# Fitting an antibody Fv to a polar loop site on a TonB family protein

A surface that mixes acidic, basic and amide side chains is hard to bind, because each polar group taken out of water needs a new partner. This site, on a TonB family protein from Taibaiella, presents such groups on loops, alongside a phenylalanine.

Target sequence: MKRILLFLLLTGTCYAAPAQQATSAVQREVLTTAEQMPEFPGGNAALYKFLKKNIKYPKKARREKTEGKLVVRFVVEPDGSLSNPVVVDKVGNGCEEELLRVIRKMPRWNPGREQGAFVAVYYTLPISFSF

Starting Fv: VH: EVKLHQSGAELVNPGASVKISCKAPGYDFTMYAIEWVKQRPGHGLEWIGEIAPLTGRTNYNEKFKDKATFTADTSSNTAYMQLSSLTSDDSAVYYCAKGLLHYWGQGTTVTVSS VL: DIELTQSPSSMYASLGERVTITCKASQDINKHFNWFQQKPGKSPKTLIYHSSKLMDGVPSRFSGSGSGQDYSLIISSLEFEDMGIYYCLQHKKYPYTFGGGTKLELK

Predicted structure:
């Protein structure tokens, strides 16, 4: 049996776009950057560990030898819940569905903070699928 | 004006517990963390931990994880810290603070009799 | 834990003097950093947040700067009411940690 290495590429940071408040169509502001960015409980090391433990290479992607960088953006809400995931760069063959499934299993995050207040902030999660 | 109001001074026996209150009116209590800080005479400041009042999520300094317990009551805009199994090392001034330590309570002196 | 090393631990300064207090972190904290003043018998008061942003009501003679591991608090012209102990704090990584303090006394 060939051993499949799930290579998780985390850039080690949340991408924080230049400070610009998103105008909310649902009467809330979602920031692209904040003084304190949202964080998975335990930080990036815990995020890497969680992803490695929970992501399974999809059978179709394994059969087709599909590799690539998957990017998903979601909102970390002020209560630490995750909402509105959007696939930004896809890989195909079930990789998007697998990452979205794992995102739904995540515990509440430590939310972003602006002047000490909990705020909604975009988080961009890049993951590499590779052998 | 944001004013955090803490419960009064406590004189307690070794081995007892004490519960300090921190009333936080005048802002949306659920939108900010409440932090707890210890200061002993002649010593600096130590961060005990914080609580997110809406969800009850806590983050403790490992040094205090078996000593301090945080709760929050969103109906009364009040946070609490319970200190258990008190010893003389727990004699200190304890502060609550709001929103990554932007605003501070007046402090609560806890004295553990020897 | 991230250590903060404050310098100096104490100092004397004259009225009108420019005062600089420094704080060095053991790792990059990317401006997740506050300055506090504590006068005898009082609770701490936050002066600066996010490395350089002044709290409302803090006199403009106070300023903060720095990034990465190195941070400074500057009092451009010392006044009598500025005597007390100054502390730094990092809030990049749990547990949040304070510097050891700088006692500022009148010369």
């Amino acid at each position: 049996m060939k051993r499949i290495l799930l290579f998780l590429l985390l850039t080690g940071t949340c991408y924080a776009a230049p400070a610009q408040q998103a105008t909310s169509a649902v009467q809330r502001e979602v920031l692209t950057t904040a003084e304190q960015m949202p964080e998975f409980p335990g930080g990036n090391a815990a995020l890497y560990k969680f992803l490695k433990k929970n992501i399974k290479y999809p059978k179709k992607a394994r059969r087709e030898k599909t590799e690539g960088k998957l990017v998903v953006r979601f909102v970390v809400e002020p209560d630490g819940s995750l909402s509105n995931p959007v696939v930004v760069d896809k890989v195909g063959n079930g990789c998007e569905e697998e990452l979205l499934r794992v995102i739904r299993k995540m515990p509440r995050w430590n939310p972003g903070r602006e002047q000490g207040a909990f705020v909604a902030v975009y988080y961009t999660l890049p993951i590499s699928f590779s052998f | 004006e944001v004013k955090l109001h803490q419960s009064g001074a406590e004189l307690v026996n070794p081995g007892a517990s004490v519960k300090i209150s921190c009333k936080a009116p005048g802002y949306d209590f659920t939108m900010y963390a409440i932090e707890w800080v210890k200061q002993r005479p002649g010593h600096g400041l130590e961060w005990i931990g914080e609580i997110a009042p809406l969800t009850g999520r806590t983050n403790y300094n490992e040094k205090f994880k078996d000593k301090a317990t945080f709760t929050a009551d969103t109906s009364s805009n009040t946070a609490y810290m319970q200190l258990s199994s008190l010893t003389s090392d727990d004699s200190a001034v304890y502060y609550c603070a709001k929103g990554l330590l932007h605003y501070w309570g007046q402090g609560t002196t806890v004295t553990v009799s020897s | 834990d991230i250590e903060l090393t404050q310098s100096p631990s104490s100092m004397y300064a004259s009225l009108g003097e420019r005062v600089t207090i420094t704080c060095k972190a053991s790792q990059d904290i990317n401006k997740h950093f506050n300055w506090f003043q504590q006068k005898p018998g009082k609770s701490p008061k936050t002066l600066i947040y996010h490395s350089s942003k002044l709290m409302d009501g803090v006199p403009s003679r106070f300023s903060g700067s720095g990034s990465g591991q190195d941070y400074s608090l500057i009092i451009s012209s010392l006044e009598f009411e500025d005597m007390g102990i100054y502390y730094c704090l990092q809030h990049k990584k749990y547990p949040y940690t304070f510097g050891g303090g700088t006692k500022l006394e009148l010369k």

All structures and effects described here come from computation rather than measurement. Binder residues carry H: (heavy chain) or L: (light chain), target residues have no prefix, and numbering is sequential along each chain. Each variant is made from the baseline, the best design so far.

## 1. H:Y32L and H:R57W

The H:Y32L/H:R57W variant is predicted to lose much of its affinity. In the baseline, H:Y32 rests against G116 and A117, while H:R57 hydrogen-bonds to the backbone of R108 despite their like charges. The variant cannot be placed reliably, so lost packing and added bulk remain only possible causes. Both changes are dropped.

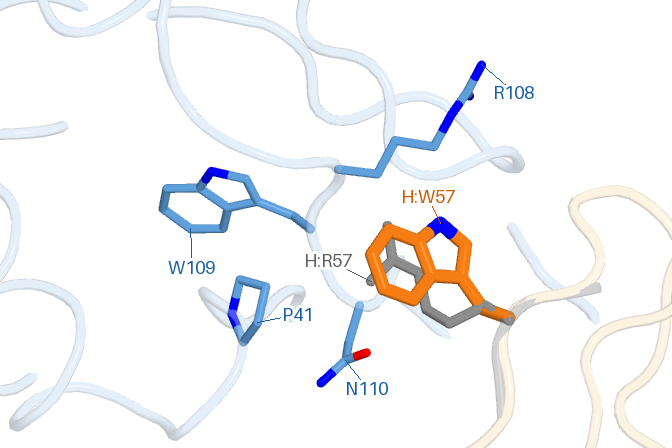
H:R57W overlaid on the earlier pose near P41, R108, W109 and N110, with the old side chain gray, the new one orange and target residues blue. These views use one predicted model apiece and draw its polar contacts as dashes; the discussion ignores those that don't recur across predictions.

## 2. H:A33V and L:H50N

H:A33V with L:H50N is expected to weaken binding severely. H:A33 grazes R113 and F118, and L:H50 lies against target E35. With no dependable model of the new complex, crowding by valine cannot be separated from loss of the histidine contact. The baseline stands.

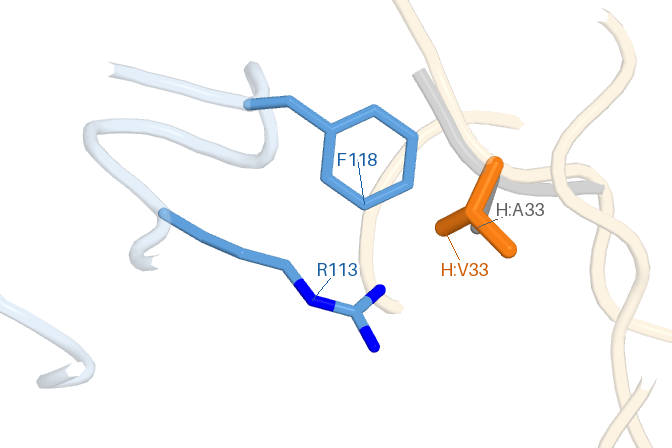
H:A33V overlaid on the earlier pose, beside R113 and F118.

## 3. H:M31K and L:K92N

H:M31K with L:K92N renders the Fv a more potent binder in the prediction. H:K31 keeps methionine's backbone-to-backbone hydrogen bond with F118, and neither L:K92 nor L:N92 touches the target consistently. The neighboring L:H91 gains a side-chain hydrogen bond to Q36, so the benefit may be indirect. Neither change can be credited alone, and both enter the baseline.

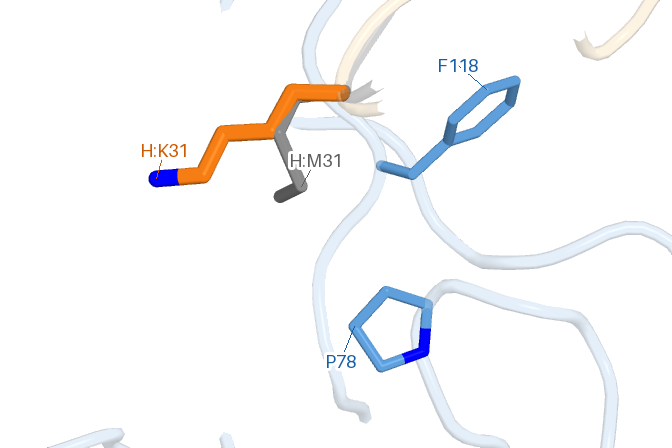
H:M31K near P78 and F118.

## 4. H:E50D and H:R57F

The computed effect of H:E50D with H:R57F is strongly negative. The shorter aspartate preserves the salt bridge to R113. H:R57, which in this baseline hydrogen-bonds to N110, gives way to a ring lying against P41 and N110.

The light chain also rearranges its contacts. L:Y94 gains hydrogen bonds to Q36 and N110, and L:H32 shifts its packing from Q36 to target E35, but L:Y49 leaves Q115 and L:K53 loses its salt bridge to E35. These losses may outweigh the gains, and neither change is kept.

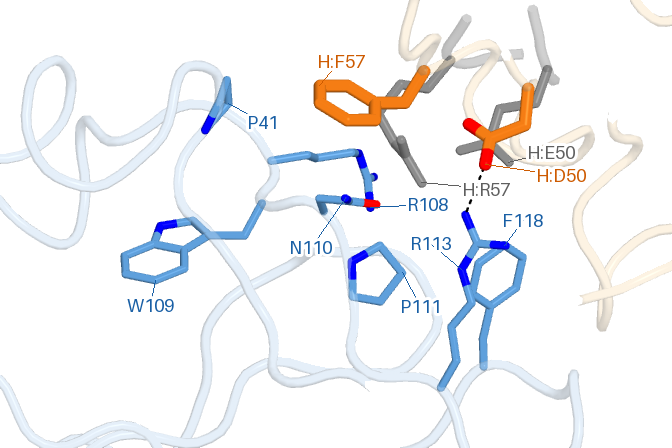
H:R57F and H:E50D among P41, R108, N110, R113 and F118.

## 5. H:A52S and H:H102Q

The H:A52S/H:H102Q variant is predicted to keep roughly the affinity of the baseline. Serine sits against F118 as alanine does, whereas H:Q102 only brushes Q115 and G116 in place of histidine's packing against Q115. H:L54 gains contact with P78 and D79, and H:T55 loses contact with R108. These shifts may offset one another, and the baseline is unchanged.

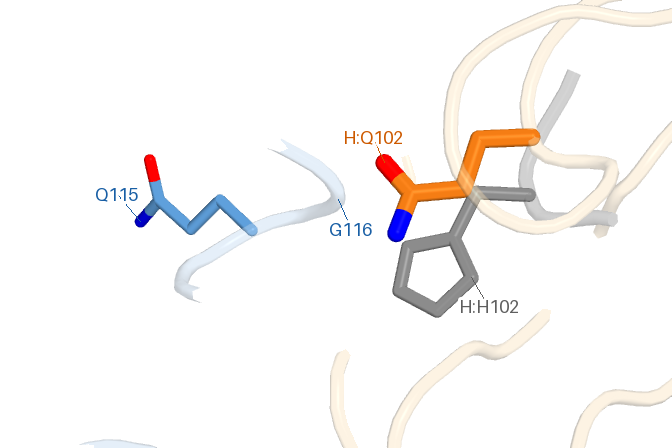
H:H102Q beside Q115 and G116.

## 6. H:R57S

H:R57S is expected to improve binding. Serine gives up the hydrogen bond to N110 and makes no lasting contact, and H:T55 loses its packing against R108, so the contacts do not explain the gain. One inference is that a small, neutral residue avoids both the cost of confining arginine and the bulk of the aromatics tried earlier. The change is carried forward.

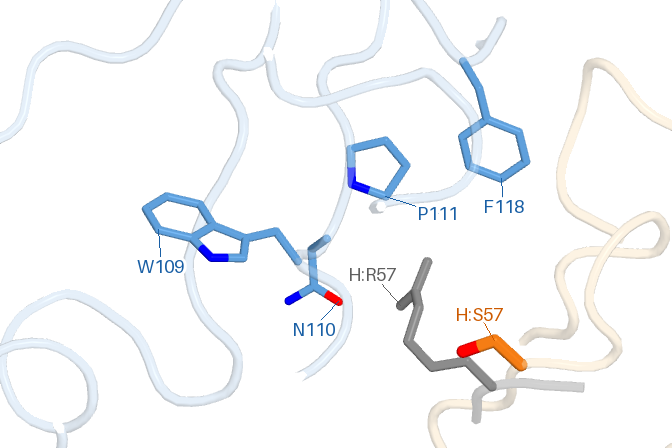
H:R57S near W109, N110, P111 and F118.

## 7. H:A33L and L:Y94F

H:A33L with L:Y94F renders the modelled Fv far less potent at binding. In the baseline, H:A33 now packs against F118, and L:Y94 hydrogen-bonds to R113. Leucine adds bulk and phenylalanine removes the bonding hydroxyl, either of which could explain why no convincing pose emerges. Both changes are discarded.

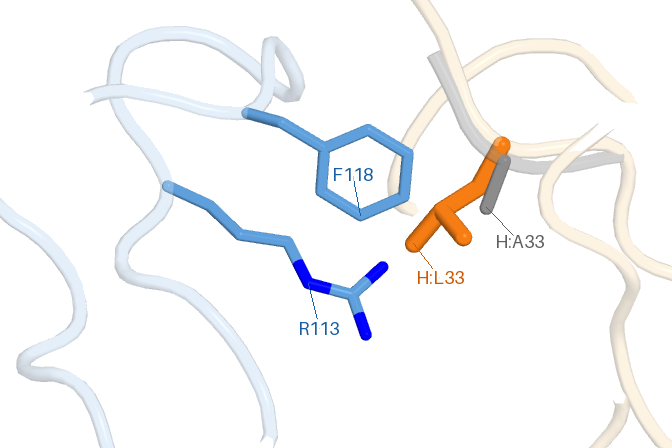
H:A33L overlaid on the earlier pose, next to R113 and F118.

## 8. H:T30W and L:H91L

The predicted effect of H:T30W with L:H91L is strongly negative. Tryptophan, like threonine, only skims F118. L:L91 keeps the backbone hydrogen bond to Q36 but cannot make histidine's side-chain bond, and L:Y96 loses its bond to R113. The lost polar contacts suggest a light-chain cause, although the tryptophan may contribute. The baseline is retained.

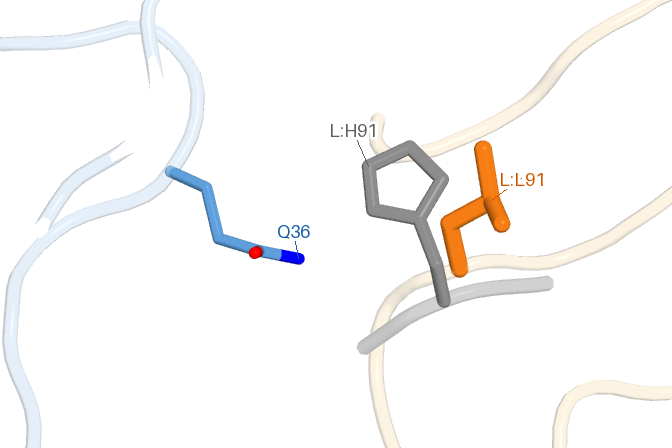
L:H91L beside Q36.

## 9. H:A33F and H:N59H

The H:A33F/H:N59H variant is computed to lose affinity sharply. H:A33 contacts F118 and H:N59 just reaches N110 in the baseline, but the variant's placement is too uncertain to assign contacts. Valine, leucine and phenylalanine in place of H:A33 all accompany this result, which suggests a tight space, though each comes with a second change. The variant is set aside.

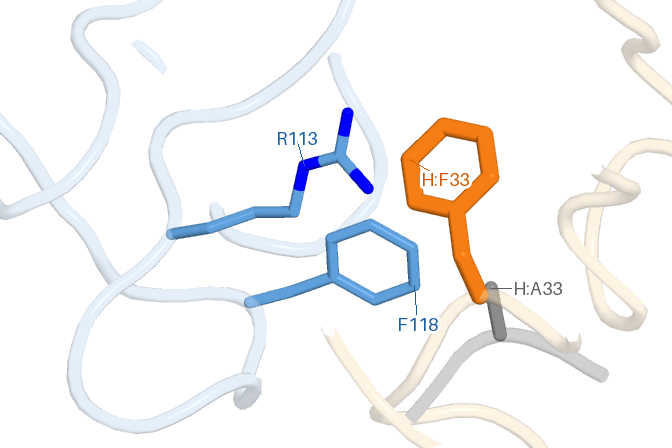
H:A33F with R113 and F118.

## 10. H:T55S and L:Y49F

H:T55S with L:Y49F is expected to leave binding about as it is. H:S55 lies against R108 where threonine lies against D79. The framework residue L:F49 keeps tyrosine's contact with Q115, suggesting that this packing does not need the hydroxyl. Neither change is adopted.

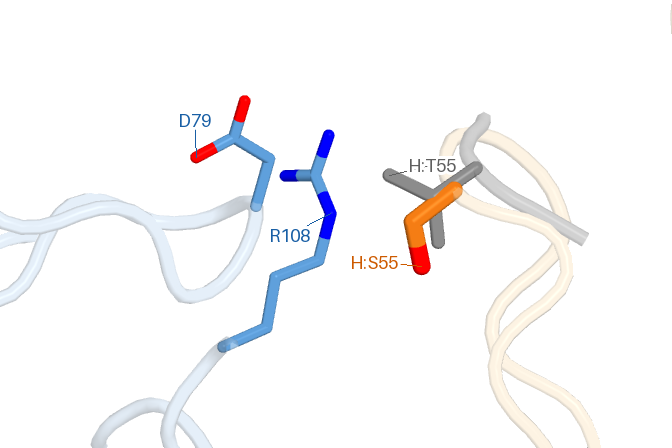
H:T55S near D79 and R108.

## 11. H:K31D and L:H32W

H:K31D with L:H32W renders the Fv a much weaker predicted binder. In the baseline, H:K31 bonds to F118 through its backbone, while L:H32 hydrogen-bonds to the backbone of target E35 and rests against Q36. No trustworthy pose is available to distinguish the charge reversal from the larger ring as the cause. The baseline stays.

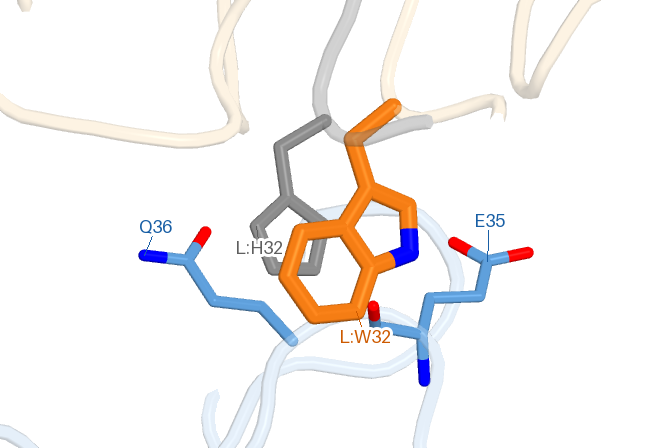
L:H32W beside target E35 and Q36.

## 12. H:E35R and L:Y94Q

The modelled effect of H:E35R with L:Y94Q is strongly negative. Both original residues engage R113 in the baseline, H:E35 by a salt bridge and L:Y94 by a hydrogen bond. The new pose is unresolved, but arginine would plausibly repel R113, and glutamine may not reach as far as tyrosine. Both changes are dropped.

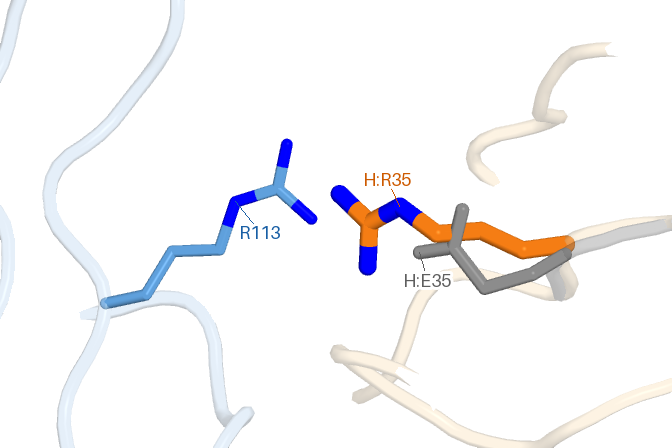
H:E35R overlaid on the earlier pose, near R113.

## 13. H:L54K and L:H91S

The H:L54K/L:H91S variant is predicted to lose affinity. H:L54 makes only glancing contact with D79, and lysine forms no stable interaction despite its complementary charge. L:S91, like leucine before it, holds the backbone hydrogen bond to Q36 but loses the side-chain one, so polarity without reach seems insufficient. The baseline is unchanged.

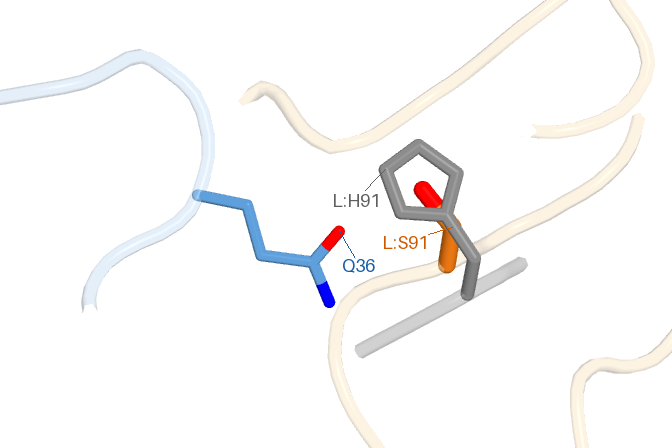
L:H91S beside Q36.

## 14. L:H32N and L:Y49N

L:H32N with L:Y49N is expected to improve binding. L:N32 gives up packing against Q36 but preserves the hydrogen bond to the backbone of target E35. L:N49 replaces ring packing with a hydrogen bond to Q115. Further hydrogen bonds appear from H:N59 to N110 and from L:Y96 to Q36.

Compact amides, which both donate and accept hydrogen bonds, plausibly suit these polar loops. Their separate contributions are unknown, and both changes join the baseline.

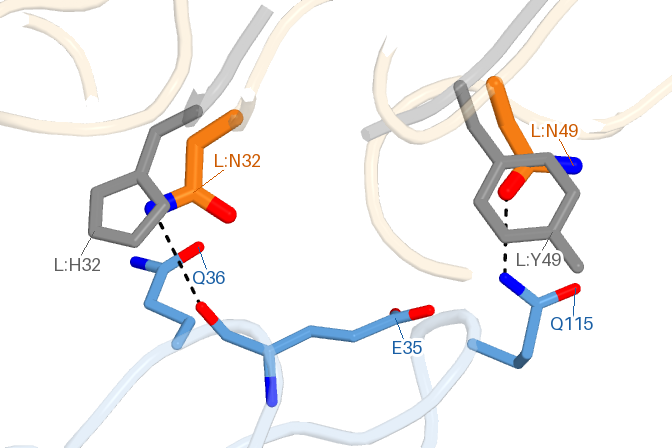
L:H32N and L:Y49N with target E35, Q36 and Q115.

## 15. H:E50F and L:H91Y

H:E50F with L:H91Y renders the Fv less potent at binding in the model. H:F50 lies against R113 but cannot replace the salt bridge, and L:Y91 retains only the backbone bond to Q36. L:Y94 trades its hydrogen bond to R113 for packing against E39 and N110, while H:N59 loses its bond to N110. Added packing apparently fails to repay the polar losses, and the baseline stands.

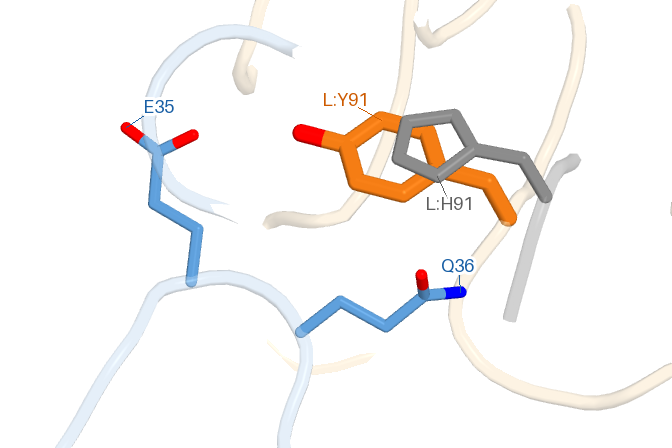
L:H91Y near target E35 and Q36.

## 16. L:N32W and L:Y94P

The predicted effect of L:N32W with L:Y94P is strongly negative. Tryptophan keeps the bond to the backbone of target E35 and adds packing there, but proline loses the bond to R113 and has no persistent contact. The L:H91 side-chain bond to Q36, the L:Y96 bond to R113 and the H:N59 bond to N110 also disappear. Either ring bulk or proline's backbone constraint could disturb this network, and neither change is kept.

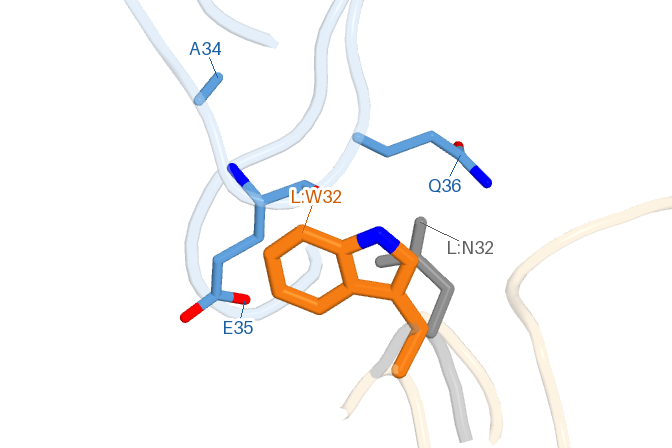
L:N32W beside target A34, E35 and Q36.

## What the predictions favor

The best design is variant 14, which carries H:M31K, H:R57S, L:H32N, L:Y49N and L:K92N. It has a confidently modelled interface and is predicted to bind far better than the starting Fv.

Final Fv: VH: EVKLHQSGAELVNPGASVKISCKAPGYDFTKYAIEWVKQRPGHGLEWIGEIAPLTGSTNYNEKFKDKATFTADTSSNTAYMQLSSLTSDDSAVYYCAKGLLHYWGQGTTVTVSS VL: DIELTQSPSSMYASLGERVTITCKASQDINKNFNWFQQKPGKSPKTLINHSSKLMDGVPSRFSGSGSGQDYSLIISSLEFEDMGIYYCLQHNKYPYTFGGGTKLELK

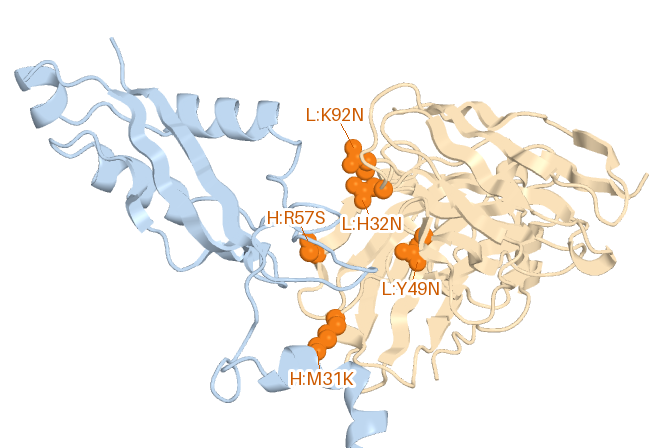
The final complex, with the target pale blue, the binder pale orange and side chains that differ from the start as orange spheres.

The predictions favor polar partners for R113 and Q36. R113 is best served by glutamate at H:50 and tyrosines at L:94 and L:96, with H:E35 left acidic. Q36 favors histidine at L:91, whose side-chain bond is not reproduced by leucine, serine or tyrosine. Asparagines at L:32, L:49 and H:59 supply hydrogen bonds to the target E35 backbone, Q115 and N110, respectively, and L:K53 pairs with the charge of target E35.

Against F118, the favored residues are small: alanine at H:33 and alanine or serine at H:52, with H:31 bonding through its backbone. H:Y32, H:L100 and H:H102 provide packing along the loop from R113 to A117. Serine is preferred to arginine at H:57, the only change tested alone.

Since the other evidence comes from paired changes, the cautions are inferences. The predictions disfavor bulk at H:33, aromatics at H:57, tryptophan at L:32, and trading the polar bonds around R113 and Q36 for hydrophobic contact.